# Antibody swaps against ribosomal protein uL18

The target is large ribosomal subunit protein uL18 from candidate phyla bacteria.

Target sequence: MKQRTKQALRKRRQQRIRAKISGSEIRPRIAVFRSHQHLYVQFIDDTKGQTLVSASDKELENGTPIEKARQLGLIAAKKAQEKHIAQAVFDRSGYAYHGRVKAIAEGIREGGLQV

Starting antibody Fv, each chain numbered sequentially: VH: QVQLVQSGAEVKKPGSSVKVSCKASGGSISTRGISWVRQAPGQGLEWMGWILSSFDVTNYAQKFQGRVIITADESSNTAYMELNSLKSEDTAVYYCAKAAKGKGDSDWLRSLFEFGIWGQGTMVTVSS VL: DIVLTQTPLSLPVSLGDQASISCRSSQSVVHSNGNTYLHWYLQKPGQSPKLLIYKVSNRASGVPDRFSGSGSGTDFTLKISRVEAEDLGVYFCSQVGLVLTLTFGAGTKLELK

Predicted complex (target, then binder):
């Protein structure tokens, strides 16, 4: 009996989501990437294969992981607005919608983007 | 001890632009951001916007969106505020301000708006 | 946008008086983390503003203990227990909202009778 890894389940979820979600310059796809210690967010124009916005929590000082994730979302939203992006579509990248990923989405909405 | 030193007073005509500089010493401008605040004669304080260059992000008050450009040059440790399409009501003292090095706060971004350090102000007069 | 309303706009005093300055916000300024990012500044004649109180009640470095801040929700107060000549000037409250924008109150001028 094969045991599925967390990584394999995440990859399968990502493949299903990307089949339905595509970003553009005026409505980019928001992708979240997690490492052991840091959280990254990108706004991607899939029509050109370009990352329009990139941010990480590496330089955020203080706070719990959830608090940093919310602040990361807020920063990403402000950077997107500088590029005249008013809306985006959230790609959960196979991660469950809770914890830090949810906090990023909340920060992006607080920053004024339609997600 | 961080200090902010601003460029000198300017007299401008309506329709022109002004660019005020704010040079930091004793600390970097890139990690705690710089805000710009103005004060018309006899009036209160008005926040215009800020830059946090370590994250390459700016944010402007709605009133100034489209007319103000805030930038920073890390090599000279200097921030700039440019205000375009000047009108007589833009006559004001323009301040740069930043947070002092402080204690940790769980919402670090909002702590950057505790303006413990101010420039001396730059008078910009707009008249025909 | 959150509006901060200061009262009074002018507060004439004698040296040694107690002074009290109010700042009222149009909406609650309490952040979800329980903190309130409401600050007080003093601008003396001919000078740049100076931070006095941060997050409602915390004195900034070098600020005498005759200054105190209090309040919650929408109503905030700055008190000076015994006014000295160096305290004269204009007092401003400020707040930082969820979208990282800042607003100031219109100011309260503390001046001699």
């Amino acid at each position: 009996m094969k045991q599925r890894t967390k990584q394999a389940l995440r990859k399968r979820r990502q493949q299903r989501i990307r089949a339905k979600i595509s970003g553009s310059e005026i409505r980019p796809r928001i992708a979240v990437f997690r490492s052991h210690q840091h959280l990254y967010v990108q706004f991607i124009d899939d029509t050109k294969g370009q990352t329009l916005v990139s941010a990480s929590d590496k330089e955020l000082e203080n706070g719990t992981p959830i608090e940093k994730a919310r602040q990361l979302g807020l920063i990403a939203a402000k950077k997107a607005q500088e590029k005249h992006i008013a809306q985006a579509v959230f790609d959960r990248s196979g991660y469950a919608y809770h914890g830090r990923v949810k906090a990023i989405a909340e920060g992006i909405r607080e920053g004024g983007l339609q997600v | 001890q961080v200090q902010l030193v601003q460029s000198g007073a300017e007299v401008k005509k309506p329709g022109s632009s002004v660019k005020v500089s704010c040079k930091a010493s004793g600390g970097s401008i890139s990690t705690r951001g710089i805000s710009w605040v103005r004060q018309a004669p006899g009036q209160g304080l008005e926040w215009m916007g800020w830059i946090l260059s370590s994250f390459d992000v700016t944010n402007y008050a709605q009133k100034f969106q489209g007319r103000v450009i805030i930038t920073a040059d890390e090599s000279s440790n200097t921030a700039y505020m440019e205000l375009n399409s000047l009108k007589s009501e833009d006559t004001a003292v323009y301040y740069c301000a930043k947070a002092a090095k402080g204690k940790g706060d769980s919402d670090w971004l909002r702590s950057l708006f505790e303006f413990g350090i101010w420039g001396q102000g730059t008078m910009v007069t707009v008249s025909s | 946008d959150i509006v901060l309303t200061q009262t009074p706009l002018s507060l004439p005093v004698s040296l040694g008086d107690q002074a009290s300055i109010s700042c009222r916000s149009s909406q609650s300024v309490v952040h979800s983390n329980g903190n309130t990012y409401l600050h007080w500044y003093l601008q003396k004649p001919g000078q740049s503003p100076k931070l006095l109180i941060y997050k409602v009640s915390n004195r900034a470095s070098g600020v005498p203990d005759r200054f105190s801040g209090s309040g919650s929700g929408t109503d905030f107060t700055l008190k000076i227990s015994r006014v000295e000549a160096e305290d004269l000037g204009v007092y401003f409250c400020s707040q930082v909202g969820l979208v990282l924008t800042l607003t100031f109150g219109a100011g309260t001028k503390l001046e001699l009778k």

Every structure and outcome here is computed, and none rests on a binding measurement.

## The heavy loops around target L60 and Q71

The first mutant is heavy W108F, in CDR-H3. The tryptophan lies against target L60 and E61, with a backbone hydrogen bond to Q71. The swap is predicted to stabilize the complex. Phenylalanine keeps all these contacts, and neighboring heavy D107 now touches target Q71. A single ring seems sufficient and may let the loop settle more closely. Heavy W108F becomes the running best.

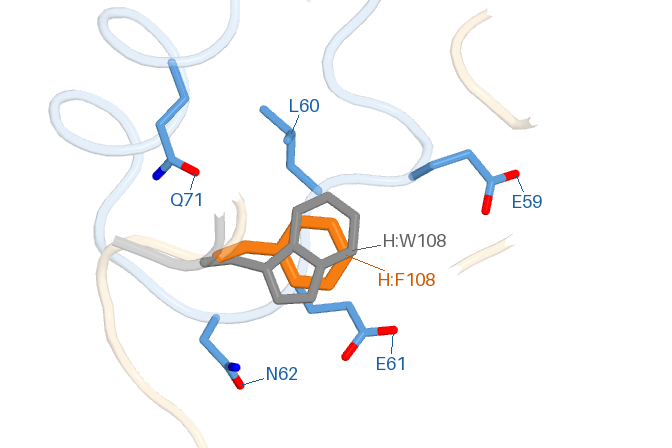
Heavy W108F near target L60, E61 and Q71, with the old side chain gray, the new one orange and target residues blue. The close-ups each come from a single predicted structure, whose polar contacts are dashed; the text follows the consensus of the predictions, so the two can differ.

Next comes heavy F55L+D56N+S106G. In CDR-H2, F55 rests on target E59, L60 and I75 and makes a backbone hydrogen bond to K79, while D56 only grazes K79 and E82. The S106 backbone bonds to target Q71.

Predicted binding is much weaker. The antibody shifts: heavy L55 touches target Q71 and I75, N56 has no stable partner, and G106 bonds to target E67. Despite some new packing, the salt bridge from heavy R32 to target E61 and the backbone bond from heavy T58 to target E82 disappear. Losing the ring at 55 may unseat the loop, though any of the three swaps could contribute.

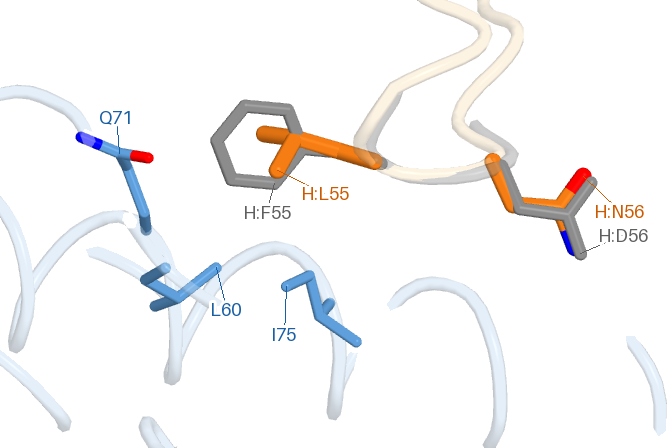
Heavy F55L and D56N near target L60, Q71 and I75, with the old binder laid onto the new pose.

Heavy F55Y + light V99G changes the same ring on target E59, L60 and I75, along with a CDR-L3 valine that brushes target K78 and E110. Here predicted binding is stronger.

Tyrosine preserves the old contacts and adds hydrogen bonds to the backbone of target S56, E59 and L60, as its hydroxyl would allow. Light G99 makes backbone bonds to target K78 and E110, perhaps because it can approach more closely without a side chain. Target E110 also gains a salt bridge from heavy R110 and packing from light L98. The credit cannot be divided, and both swaps join the running best.

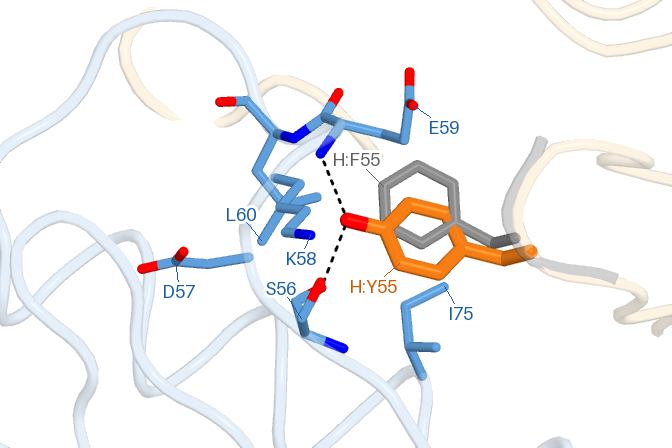
Heavy F55Y beside target S56, E59, L60 and I75.

Heavy F108L+L109P alters two CDR-H3 neighbors. F108 covers target L60 and E61, L109 covers L60, Q71 and I75, and both make backbone bonds to Q71. The pair is predicted to destabilize the complex severely, and no reliable binding arrangement emerges. Proline lacks a backbone NH and restricts loop shape, while leucine gives up the flat ring, so either could disrupt this patch.

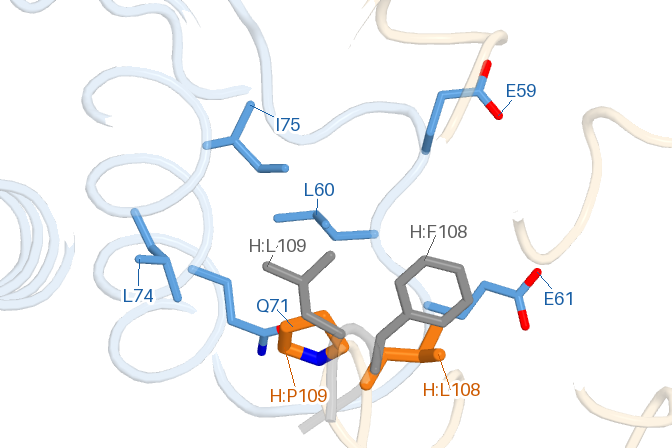
Heavy F108L and L109P, laid onto the earlier design's pose, near target L60, E61, Q71 and I75.

In heavy L52Y+S106M, the leucine just reaches target I75 and the serine has its backbone bond to Q71. Predicted binding comes out far weaker. Heavy Y52 only skims target E59, while M106 keeps the bond and packs against E67. Two backbone bonds vanish elsewhere: heavy D105 to target N62, and light G99 to target E110. The extra bulk may push the loops out of position.

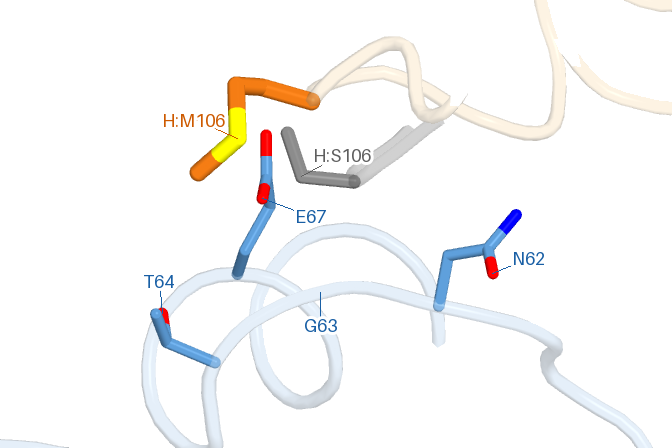
Heavy S106M near target N62, G63 and E67.

## CDR-H2, CDR-L3 and their surroundings

Heavy D56N + light L100V replaces an aspartate at the fringe of target K79 and E82 and a leucine resting on target L74. This mutant is predicted to destabilize the complex. Both new residues keep the same partners, but heavy L109 loses contact with target L60. Removing a negative charge near the lysine or shortening the hydrophobic side chain could be responsible; the two are not separated.

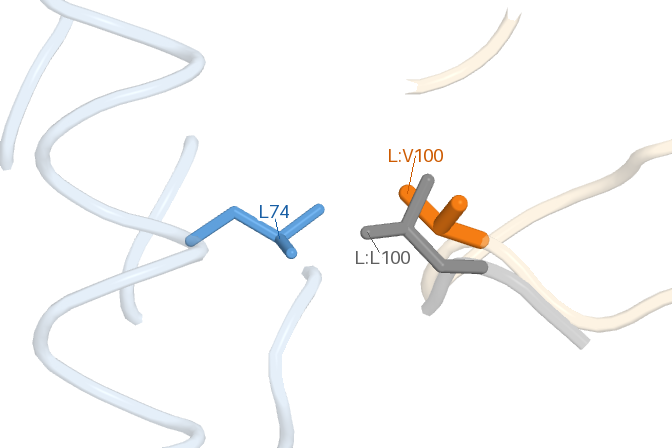
Light L100V beside target L74.

Heavy S53A changes a CDR-H2 serine with no lasting target contact. Predicted binding is essentially unchanged. Alanine makes no contact either, suggesting that the hydroxyl matters little, and the running best keeps its serine.

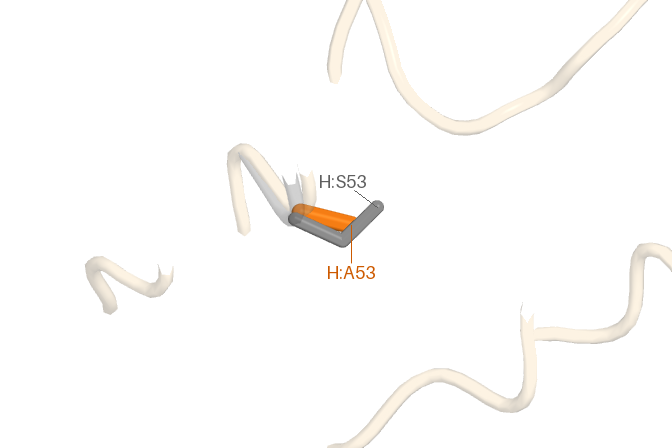
Heavy S53A, with no target residue close enough to be drawn.

Heavy A100E, in CDR-H3, also starts from a residue with no steady partner on the target. The predicted stability of the complex stays about the same. Glutamate remains clear of the target, which probably explains why its charge is tolerated. The running best is unchanged.

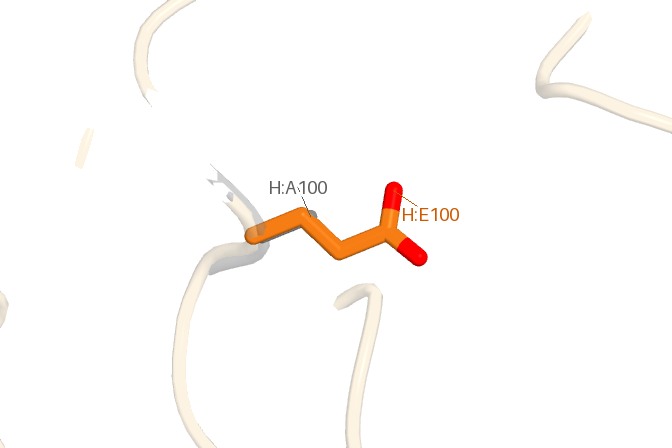
Heavy A100E, with no target residue near enough to show.

Heavy Y55N replaces the tyrosine that packs against target E59, L60 and I75 and bonds to the backbone of S56, E59 and L60. Predicted binding is weaker. Asparagine retains only the contact with target I75 and its backbone bond to K79. Polarity alone appears insufficient: the ring probably supplies both the packing surface and the reach to place a hydroxyl against the target's backbone.

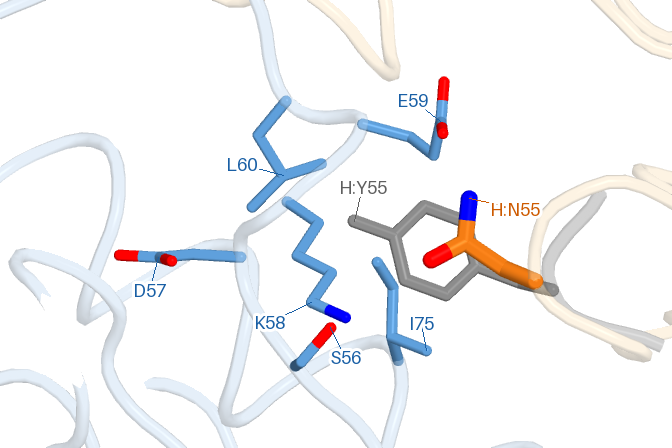
Heavy Y55N near target S56, E59, L60 and I75.

Light G99D adds a side chain where glycine makes backbone bonds to target K78 and E110. The swap is predicted to be roughly neutral. Aspartate keeps only the K78 bond; heavy L109 gains contact with target L74, and heavy D105 loses its bond to N62. These changes may offset one another. Glycine stays in the running best, though it does not seem essential.

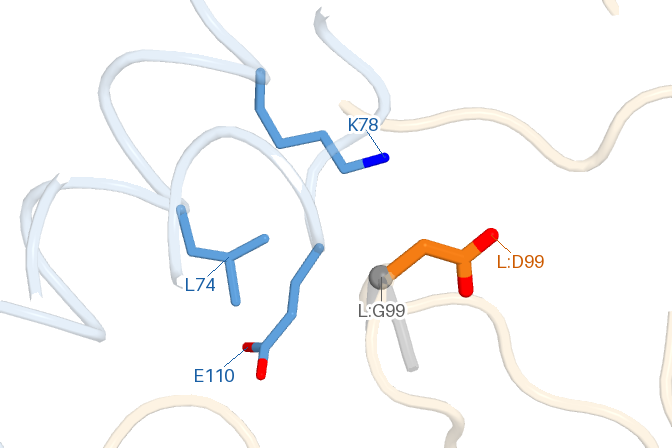
Light G99D near target L74, K78 and E110.

## The heavy loops over target I75

Heavy Y55K+G104A+L109A changes the tyrosine spanning target S56, E59, L60 and I75, a glycine grazing N62, and the leucine on L60, Q71 and I75. The mutant is predicted to destabilize the complex greatly, with no dependable placement on the target. Two side chains covering target L60 and I75 are lost together, a plausible cause, although the alanine at 104 could also restrict the loop.

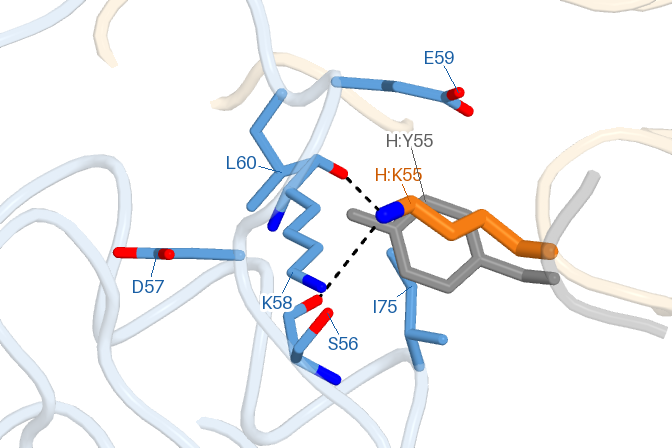
Heavy Y55K near target S56, E59, L60 and I75.

Heavy L52R+L109T swaps two leucines, the first at the edge of target I75 and the second against L60, Q71 and I75. Predicted binding is far weaker, and the mutant's position on the target is uncertain. Arginine brings charge beside a hydrophobic patch, while threonine is shorter and more polar than leucine. Either may fit poorly here.

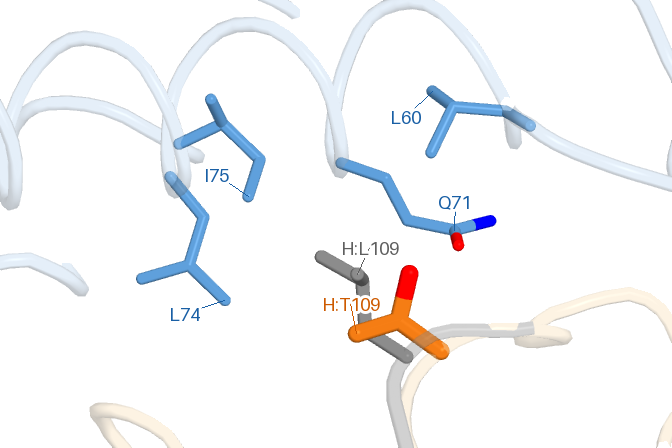
Heavy L109T, laid onto the earlier design's pose, near target L60, Q71, L74 and I75.

## The light loops and the interface rim

Heavy A100E + light H31G+S32P combines the earlier glutamate swap with two in CDR-L1. None of the old residues touches the target consistently. Together they are predicted to stabilize the complex. Light P32 now packs against target R70, while light G31 and heavy E100 make no steady contact. Since heavy A100E alone changes little, the light pair is the likelier source, perhaps by reshaping the loop toward the arginine. All three enter the running best.

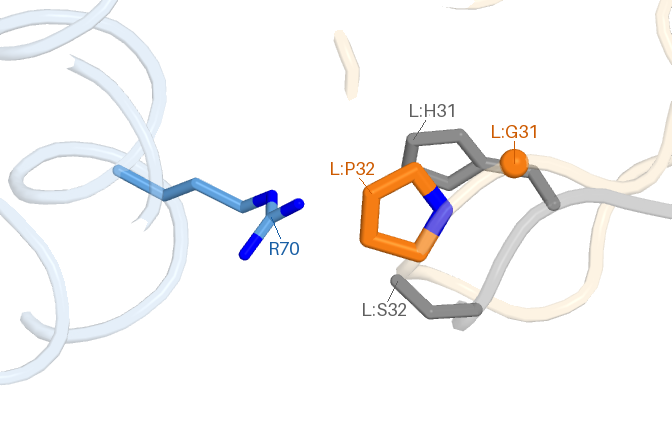
Light S32P and H31G near target R70.

Then comes heavy T58Y + light L98Y+G99L. Heavy T58 bonds to target E82 through both backbone and side chain, light L98 rests on target E110, and light G99 makes backbone bonds to K78 and E110.

Predicted binding is much weaker. Heavy Y58 keeps the backbone bond but trades the side-chain bond for packing. Light Y98 scarcely reaches target L74 and E110, and light L99 keeps the K78 bond and touches G111 but loses E110. Heavy V57 gains contact with target I75. The larger residues seem to sacrifice well-placed contacts with the two glutamates, though no single swap can be blamed.

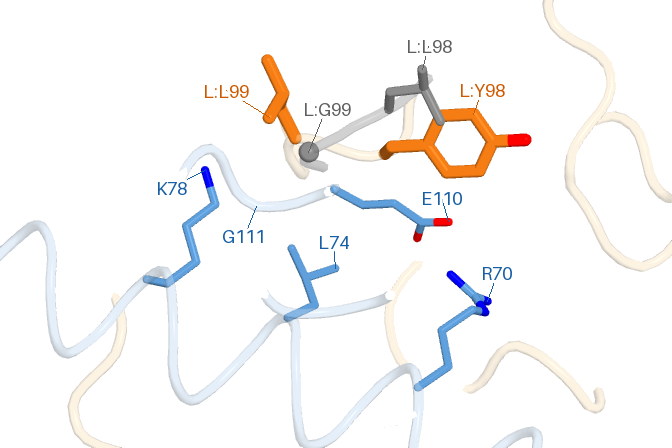
Light G99L and L98Y near target L74, K78, E110 and G111.

## What the target wants from a binder

The best design overall carries heavy F55Y+A100E+W108F and light H31G+S32P+V99G. Its predicted binding is much stronger than the starting antibody's, and its interface is modelled with confidence.

Final sequence: VH: QVQLVQSGAEVKKPGSSVKVSCKASGGSISTRGISWVRQAPGQGLEWMGWILSSYDVTNYAQKFQGRVIITADESSNTAYMELNSLKSEDTAVYYCAKAEKGKGDSDFLRSLFEFGIWGQGTMVTVSS VL: DIVLTQTPLSLPVSLGDQASISCRSSQSVVGPNGNTYLHWYLQKPGQSPKLLIYKVSNRASGVPDRFSGSGSGTDFTLKISRVEAEDLGVYFCSQVGLGLTLTFGAGTKLELK

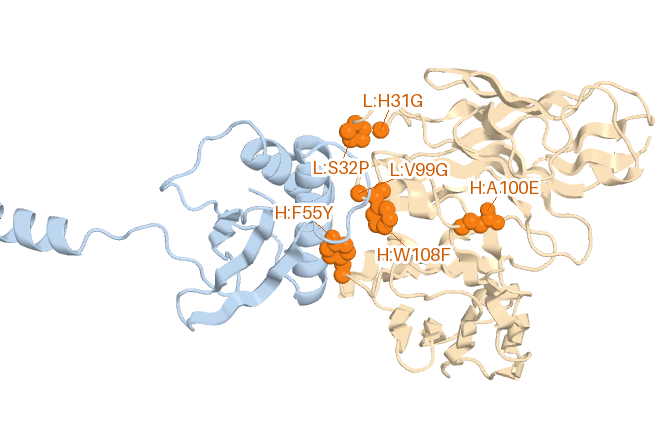
The final complex, with the target pale blue, the binder pale orange and side chains that differ from the start as orange spheres.

The predictions favor hydrophobic cover over target L60, L74 and I75. That means tyrosine at heavy 55, which also bonds to the target's backbone, phenylalanine over tryptophan at heavy 108, and leucine at heavy 109 and light 100.

Around this core, they favor keeping the salt bridges from heavy R32 and R110 to target E61 and E110, along with the hydrogen bonds from heavy T58 to target E82, heavy N59 to K78, and heavy S106 to E67 and Q71. Light 99 suits glycine or aspartate, light L98 packs against target E110, and the light G31/P32 pair adds contact with R70. Heavy 53 and 100 tolerate the swaps tried.

The predictions argue against removing the ring at heavy 55. They also disfavor replacing heavy L109 or adding bulk at heavy 52, 58 and 106 or light 98, although those warnings come only from combined swaps.